Interviewer: The target is tRNA threonylcarbamoyladenosine biosynthesis protein TsaE, from Gammaproteobacteria: MKRFISDADAMERLGADIARAWRDGGILYLRGELGAGKTTLARGVIRAFGITEPIKSPTYTLIESYTALGVLSGKSLPPLRIYHIDLYRLQDPEELEYIGIRDYFDEKALFLIEWPERGNGGIPTADLAISITVLAAGRLVTLDNSAF

The starting minibinder is: MSKEEKVRKLRRIRRAIRLMLIRLIIEFDFFTGGGPDEEDEKAFEKIVDAFQALIKAVEEEEEEVERR

In silico complex, binder last:
């Protein structure tokens, strides 16, 4: 499935649609070149769960976590942990083991993983792959259920 | 059919259902222009709930097969 996205607000709105479909958790890969809009999409997902605190990019921290308590699209939901992970700075997939990040994957939570190709062999298979291609007038977002 | 093959097929079914759900949500948001009335939103939420129940049923079968 492919969709043209004209601006950052539309990208965040797509994130909210994804959150509604994955409101019970899962593993989502976010692919695209630097500046393609991966973090903008992730912010849309996180905000849809009612997170009002500042959403910090995990590029330097590797992982940021949130706990969704409350309502999505007018529906009350059970608590959900959301992990936003950015593997851009990962030097070696074995670092995932040392940092202990693999323990998080045993939890039933929503995982938003930027630069998943850098974590080959150290991260679980995605439930959804989201690829953002930069175009002159916006972005082309591809939603794919392949296991990679 | 092996246990591993059965689990793999169930996972493919669950992922296919998720992809259909995402498509429906995106089409609903686009069709309403991002501002559906309360009645339309309640009606669509029933459809979302039905998909979530189907996804959960497939997940439960995956777990049952894995325990065997």
């Amino acid at each position: 499935m492919k969709r043209f996205i004209s601006d950052a607000d539309a990208m965040e709105r797509l994130g909210a649609d994804i959150a509604r479909a994955w409101r019970d958790g899962g593993i989502l890969y976010l692919r695209g070149e630097l500046g393609a809009g991966k973090t903008t999409l992730a912010r849309g997902v996180i905000r849809a769960f009612g997170i009002t605190e500042p959403i910090k990019s995990p590029t330097y921290t590797l992982i940021e976590s949130y706990t969704a308590l409350g309502v999505l699209s007018g529906k009350s939901l059970p608590p959900l942990r959301i992990y936003h992970i950015d593997l851009y700075r990962l030097q070696d997939p074995e670092e995932l083991e040392y940092i202990g990040i693999r323990d998080y994957f045993d939890e039933k939570a929503l995982f938003l993983i930027e630069w998943p190709e850098r974590g080959n062999g150290g991260i679980p298979t995605a439930d959804l792959a989201i690829s953002i291609t930069v175009l002159a007038a916006g972005r082309l977002v591809t939603l794919d259920n392949s296991a990679f | 059919m092996s246990k591993e093959e059965k689990v793999r097929k169930l996972r493919r079914i669950r992922r296919a259902i998720r992809l259909m759900l995402i498509r429906l949500i995106i089409e609903f948001d686009f069709f309403t222009g991002g501002g559906p009335d309360e009645e339309d939103e309640k009606a669509f939420e029933k459809i979302v709930d039905a998909f979530q129940a189907l996804i959960k049923a497939v997940e439960e079968e995956e777990e049952e097969v894995e325990r065997r």

Designer: Every structure and binding outcome here is a prediction, with no measurement behind it.

Interviewer: The first round combines R18D and D29Q. Binder R18 touches target A21 and W22 and pairs with D24, while binder D29 lies against target R13 and D17. What is the expected outcome?

Designer: Probably greatly diminished binding, so both are dropped. No reliable pose emerges. Aspartate may repel target D24, but the mutations' effects can't be separated.

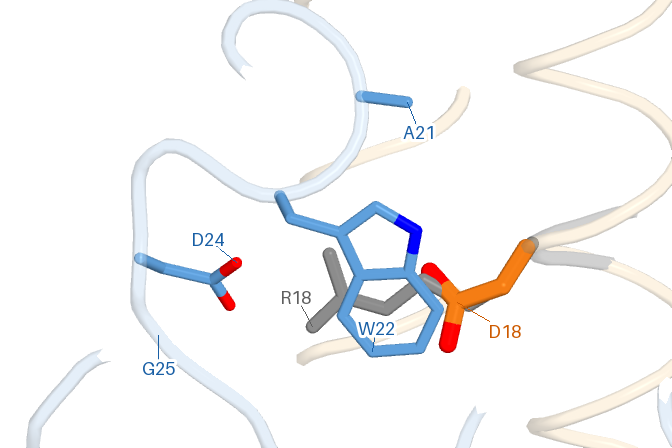
R18D laid onto the earlier pose, with the old side chain gray, the new one orange, and target A21, W22 and D24 blue. Each close-up shows one of several predicted models, with close polar atoms joined by dashes; a bond that most other predictions lack is treated as absent in the text.

Interviewer: Binder I22, in the first helix, rests on target A21 and W22. What's the predicted effect of I22L?

Designer: Strongly positive, and it becomes the baseline. Leucine keeps those contacts and adds target M1, D17 and I18. Branching farther from the backbone probably fits this largely nonpolar patch better.

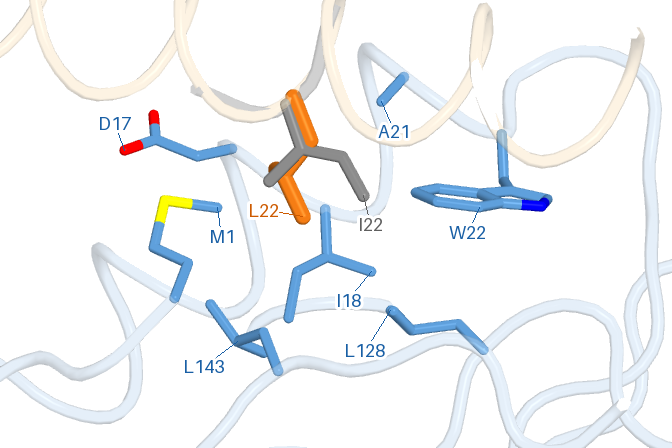
I22L among target M1, D17, I18, A21 and W22.

Interviewer: Binder D29 sits against target D17, another negative charge. Summarise the consequence of D29N.

Designer: Essentially unaltered predicted binding, so D29 stays. Asparagine hydrogen-bonds to target D17, but binder I26 loses target L14. Those changes may cancel, or the repulsion may cost little.

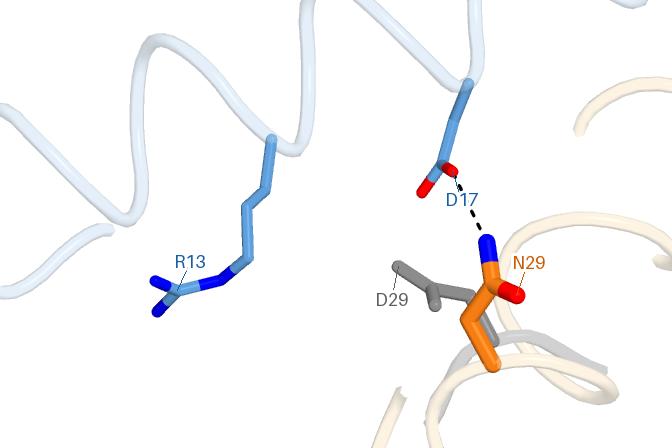
D29N beside target R13 and D17.

Interviewer: In the second helix, binder E41 forms a salt bridge with target R20. What do you expect from E41Q?

Designer: Probably diminished binding, so we keep E41. Glutamine only grazes target R20, and binder F44 loses its packing there. Binder E45's bridge to target K75 also goes. The charge seems to help organise this region.

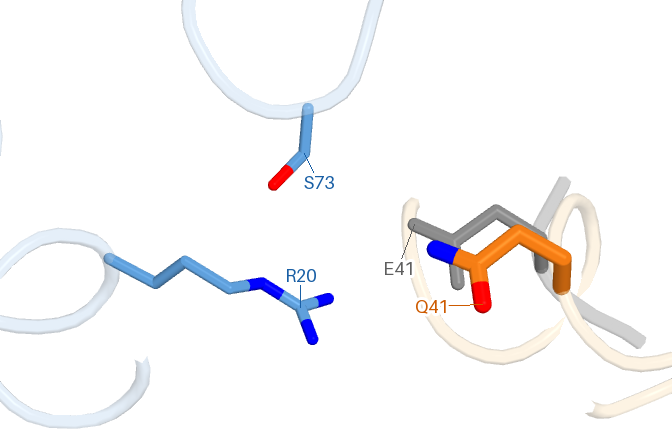
E41Q with target R20 and S73.

Interviewer: Binder K56 has no lasting contact with the target. What's the modelled effect of K56R?

Designer: Neutral, and the baseline stands. Arginine finds no steady partner either, which probably explains it.

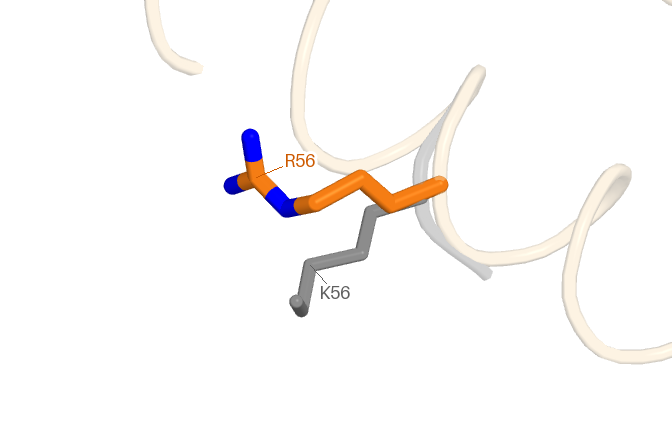
K56R, with no target residue near enough to draw.

Interviewer: Binder I26 touches target M1, R3, L14 and D17, and binder D29 adjoins that same aspartate. Summarise I26V with D29N.

Designer: Reduced predicted binding, so neither is kept. Asparagine again hydrogen-bonds to target D17, while valine loses target M1 and L14. Since D29N alone is neutral, suspicion falls on the shorter valine.

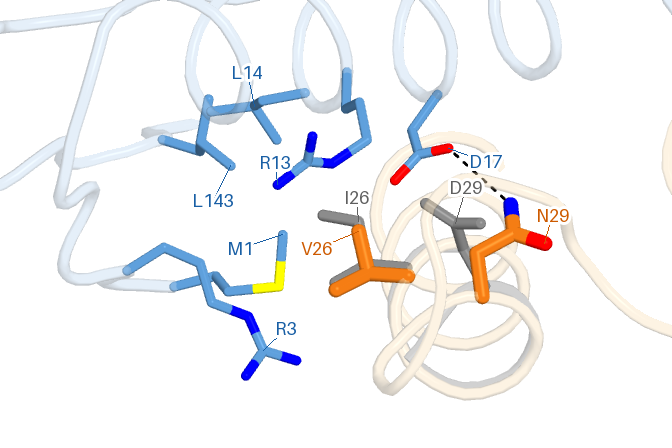
I26V and D29N near target M1, R3, L14 and D17.

Interviewer: Binder L19 lies against target M1 and N145. What is the expected outcome of L19F?

Designer: Probably unchanged binding, so leucine remains. The ring adds target L128, L143 and D144, and binder R18 and Q52 gain interactions with target A21. These contacts don't explain the lack of benefit.

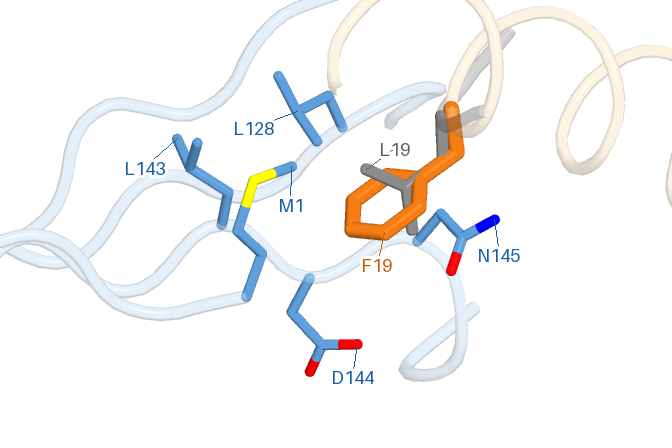
L19F with target M1, L128, L143, D144 and N145.

Interviewer: Return to binder I26 and its contacts with target M1, R3, L14 and D17. What's the effect of I26V alone?

Designer: Negative in the prediction, so isoleucine stays. Valine again reaches only target R3 and D17. Losing a carbon probably costs useful hydrophobic packing, despite a hydrogen bond regained between binder Q52 and target A21.

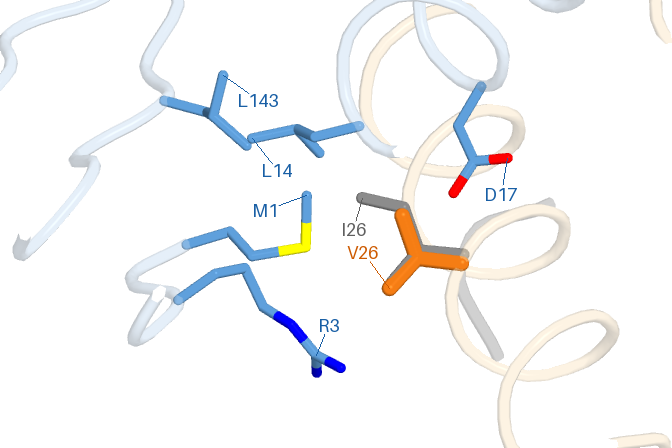
I26V facing target M1, R3, L14 and D17.

Interviewer: Binder L22 nestles among target M1, D17, I18, A21 and W22. Summarise the consequence of L22M.

Designer: Sharply reduced predicted binding, and we keep leucine. Methionine retains only target A21 and reaches L128 and L143 instead. Binder R14 loses its bridge to target D127, and binder R15 its packing there. The longer, unbranched chain apparently fits differently, disturbing nearby contacts.

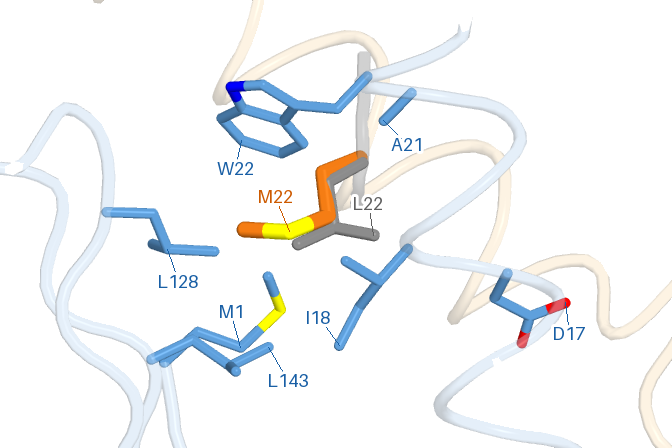
L22M amid target I18, A21, W22, L128 and L143.

Interviewer: The binder's R23 leans on target M1. What's the predicted effect of R23H?

Designer: Neutral, so it isn't adopted. Histidine touches the same methionine, suggesting this contact doesn't require arginine.

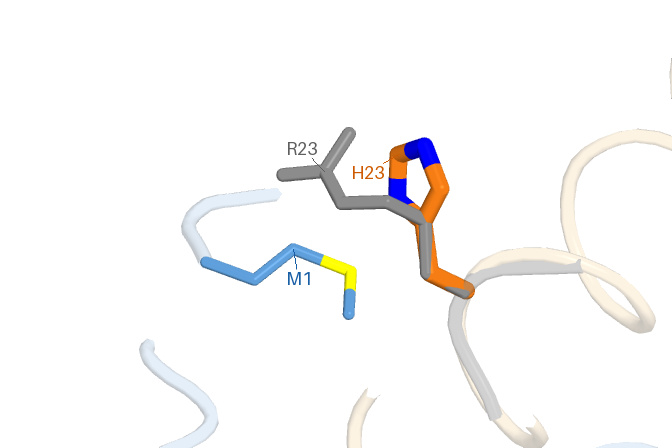
R23H beside target M1.

Interviewer: Binder I25 covers target D17, R20 and A21, while binder E45 bridges to target R20, R23 and K75. What do you expect from I25K with E45D?

Designer: Probably much weaker binding, so the baseline holds. Lysine pairs with target D17 but brings positive charge near R20, and the shorter aspartate bridges only to that arginine. Binder R14 and R15 also lose their bridges to target D127. Either mutation could be responsible.

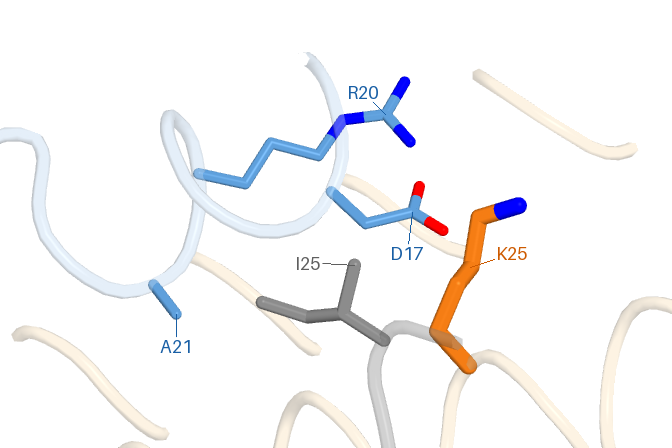
I25K with target D17, R20 and A21.

Interviewer: Summarise E45Q, which removes the charge pairing with target R20, R23 and K75.

Designer: Computed binding is about the same, and E45 stays. Glutamine hydrogen-bonds to target R20. The bridges seem dispensable, perhaps because binder E41 and D49 offer other acids to this basic patch.

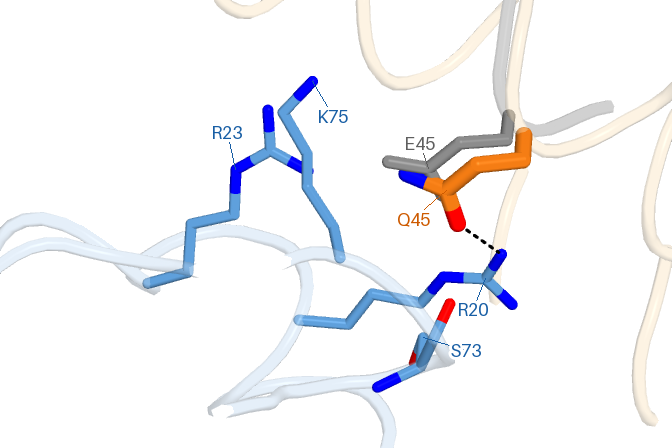
E45Q near target R20, R23 and K75.

Interviewer: Binder R15 forms a salt bridge with target D127 and touches N145. What's the effect of R15Y?

Designer: Predicted to be neutral, so it isn't carried forward. Tyrosine lies against target D127, D144, N145 and F148 and hydrogen-bonds to the N145 backbone, possibly making up for the lost bridge.

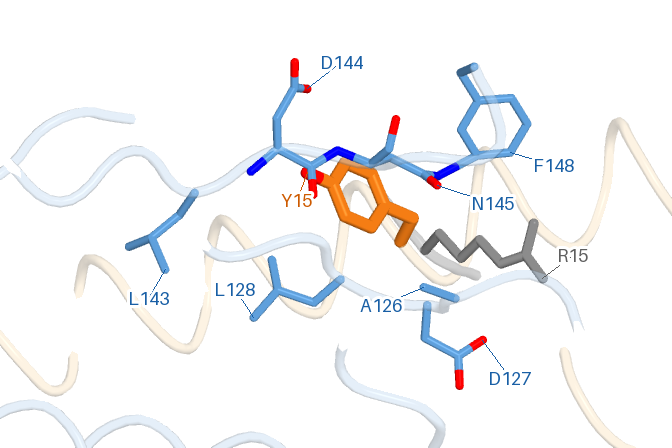
R15Y among target D127, D144, N145 and F148.

Interviewer: And what do you expect if R15Q replaces that arginine beside target D127 and N145?

Designer: Probably unchanged binding, leaving R15 in place. Glutamine touches both and hydrogen-bonds to the backbone of target A126. This position seems to accept varied hydrogen-bonding side chains.

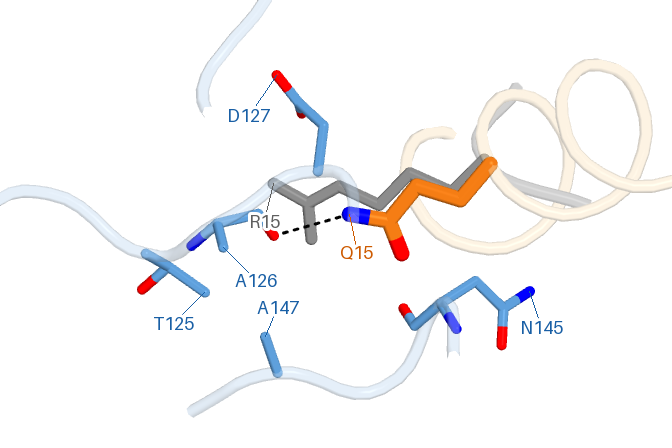
R15Q with target A126, D127 and N145.

Interviewer: Binder R18 contacts target A21, W22 and D24, while binder F30 has no steady partner. Summarise R18L with F30E.

Designer: Enhanced predicted binding, and both join the baseline. Leucine keeps the packing on target W22, glutamate bridges to target R3, and binder E59 no longer sits near the like charge of target D24. Arginine's polar contacts seem replaceable, though neither mutation can take sole credit.

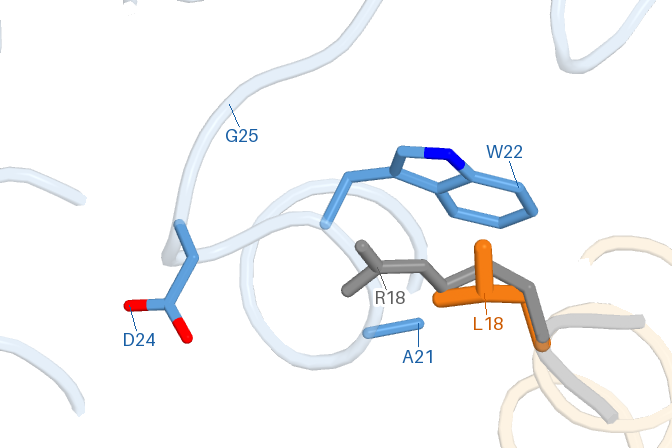
R18L near target A21, W22 and D24.

Interviewer: Binder L22 now touches target M1, D17, I18 and W22. What's the predicted effect of L22W?

Designer: Strongly negative, so leucine stays. There is no trustworthy pose to read contacts from, but tryptophan is plausibly too bulky for a site this sensitive to shape.

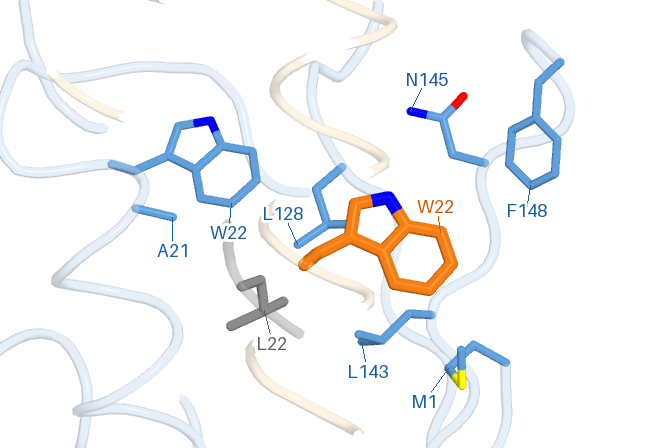
L22W with target M1, A21, W22, L128 and L143.

Interviewer: Binder A16 just brushes target N145. What is the expected outcome of A16D?

Designer: Probably improved binding, making this the baseline. Aspartate hydrogen-bonds to target N145, and binder R15 and Q52 gain bonds to the backbones of target N145 and R20, respectively. These may outweigh losing binder R15's bridge to target D127 and binder I26's contact with target M1.

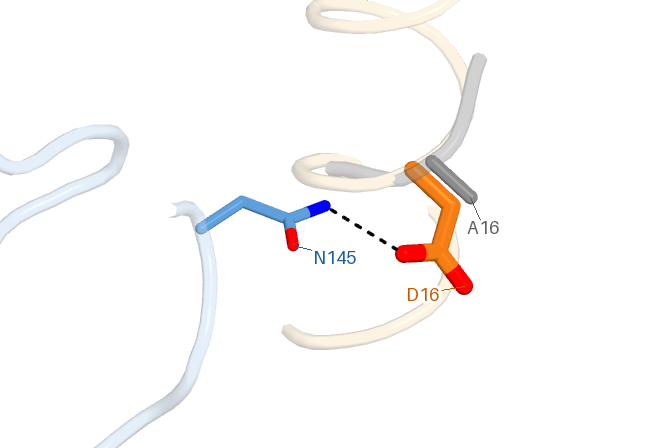
A16D beside target N145.

Interviewer: Which design comes out best overall?

Designer: The one carrying A16D, R18L, I22L and F30E, with a confidently modelled interface and far better predicted binding than the start: MSKEEKVRKLRRIRRDILLMLLRLIIEFDEFTGGGPDEEDEKAFEKIVDAFQALIKAVEEEEEEVERR

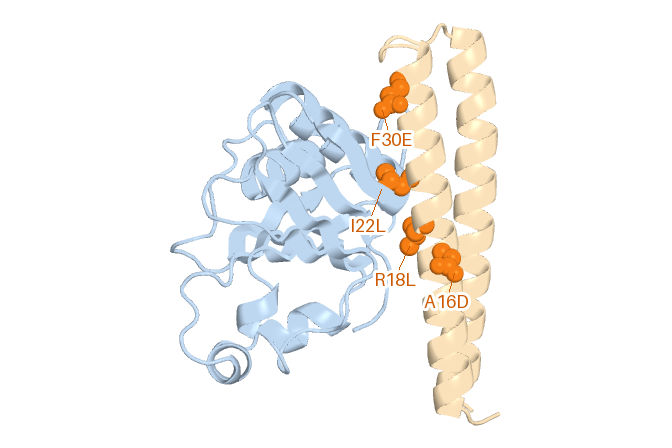
The final complex, with the target pale blue, the binder pale orange and the changed side chains as orange spheres.

Interviewer: What does this target want from a binder?

Designer: The predictions favor a closely fitted hydrophobic centre on the binder's first helix: leucine at 22 against target I18 and W22, and isoleucine at 26 reaching target L14. Around it, they favor binder D16 hydrogen-bonding to target N145 and binder E41 pairing with target R20. Binder L18 and E30, facing target W22 and R3, are favored as a pair.

Binder positions 15, 19, 23, 29 and 56 tolerate the single mutations tried, as 45 tolerates glutamine, so extra contacts alone promise little. The predictions argue against isoleucine, methionine or tryptophan at 22, valine at 26 and glutamine at 41. They also caution against an acid at 18 or lysine at 25, each near a like charge on the target, though that evidence comes only from paired mutations.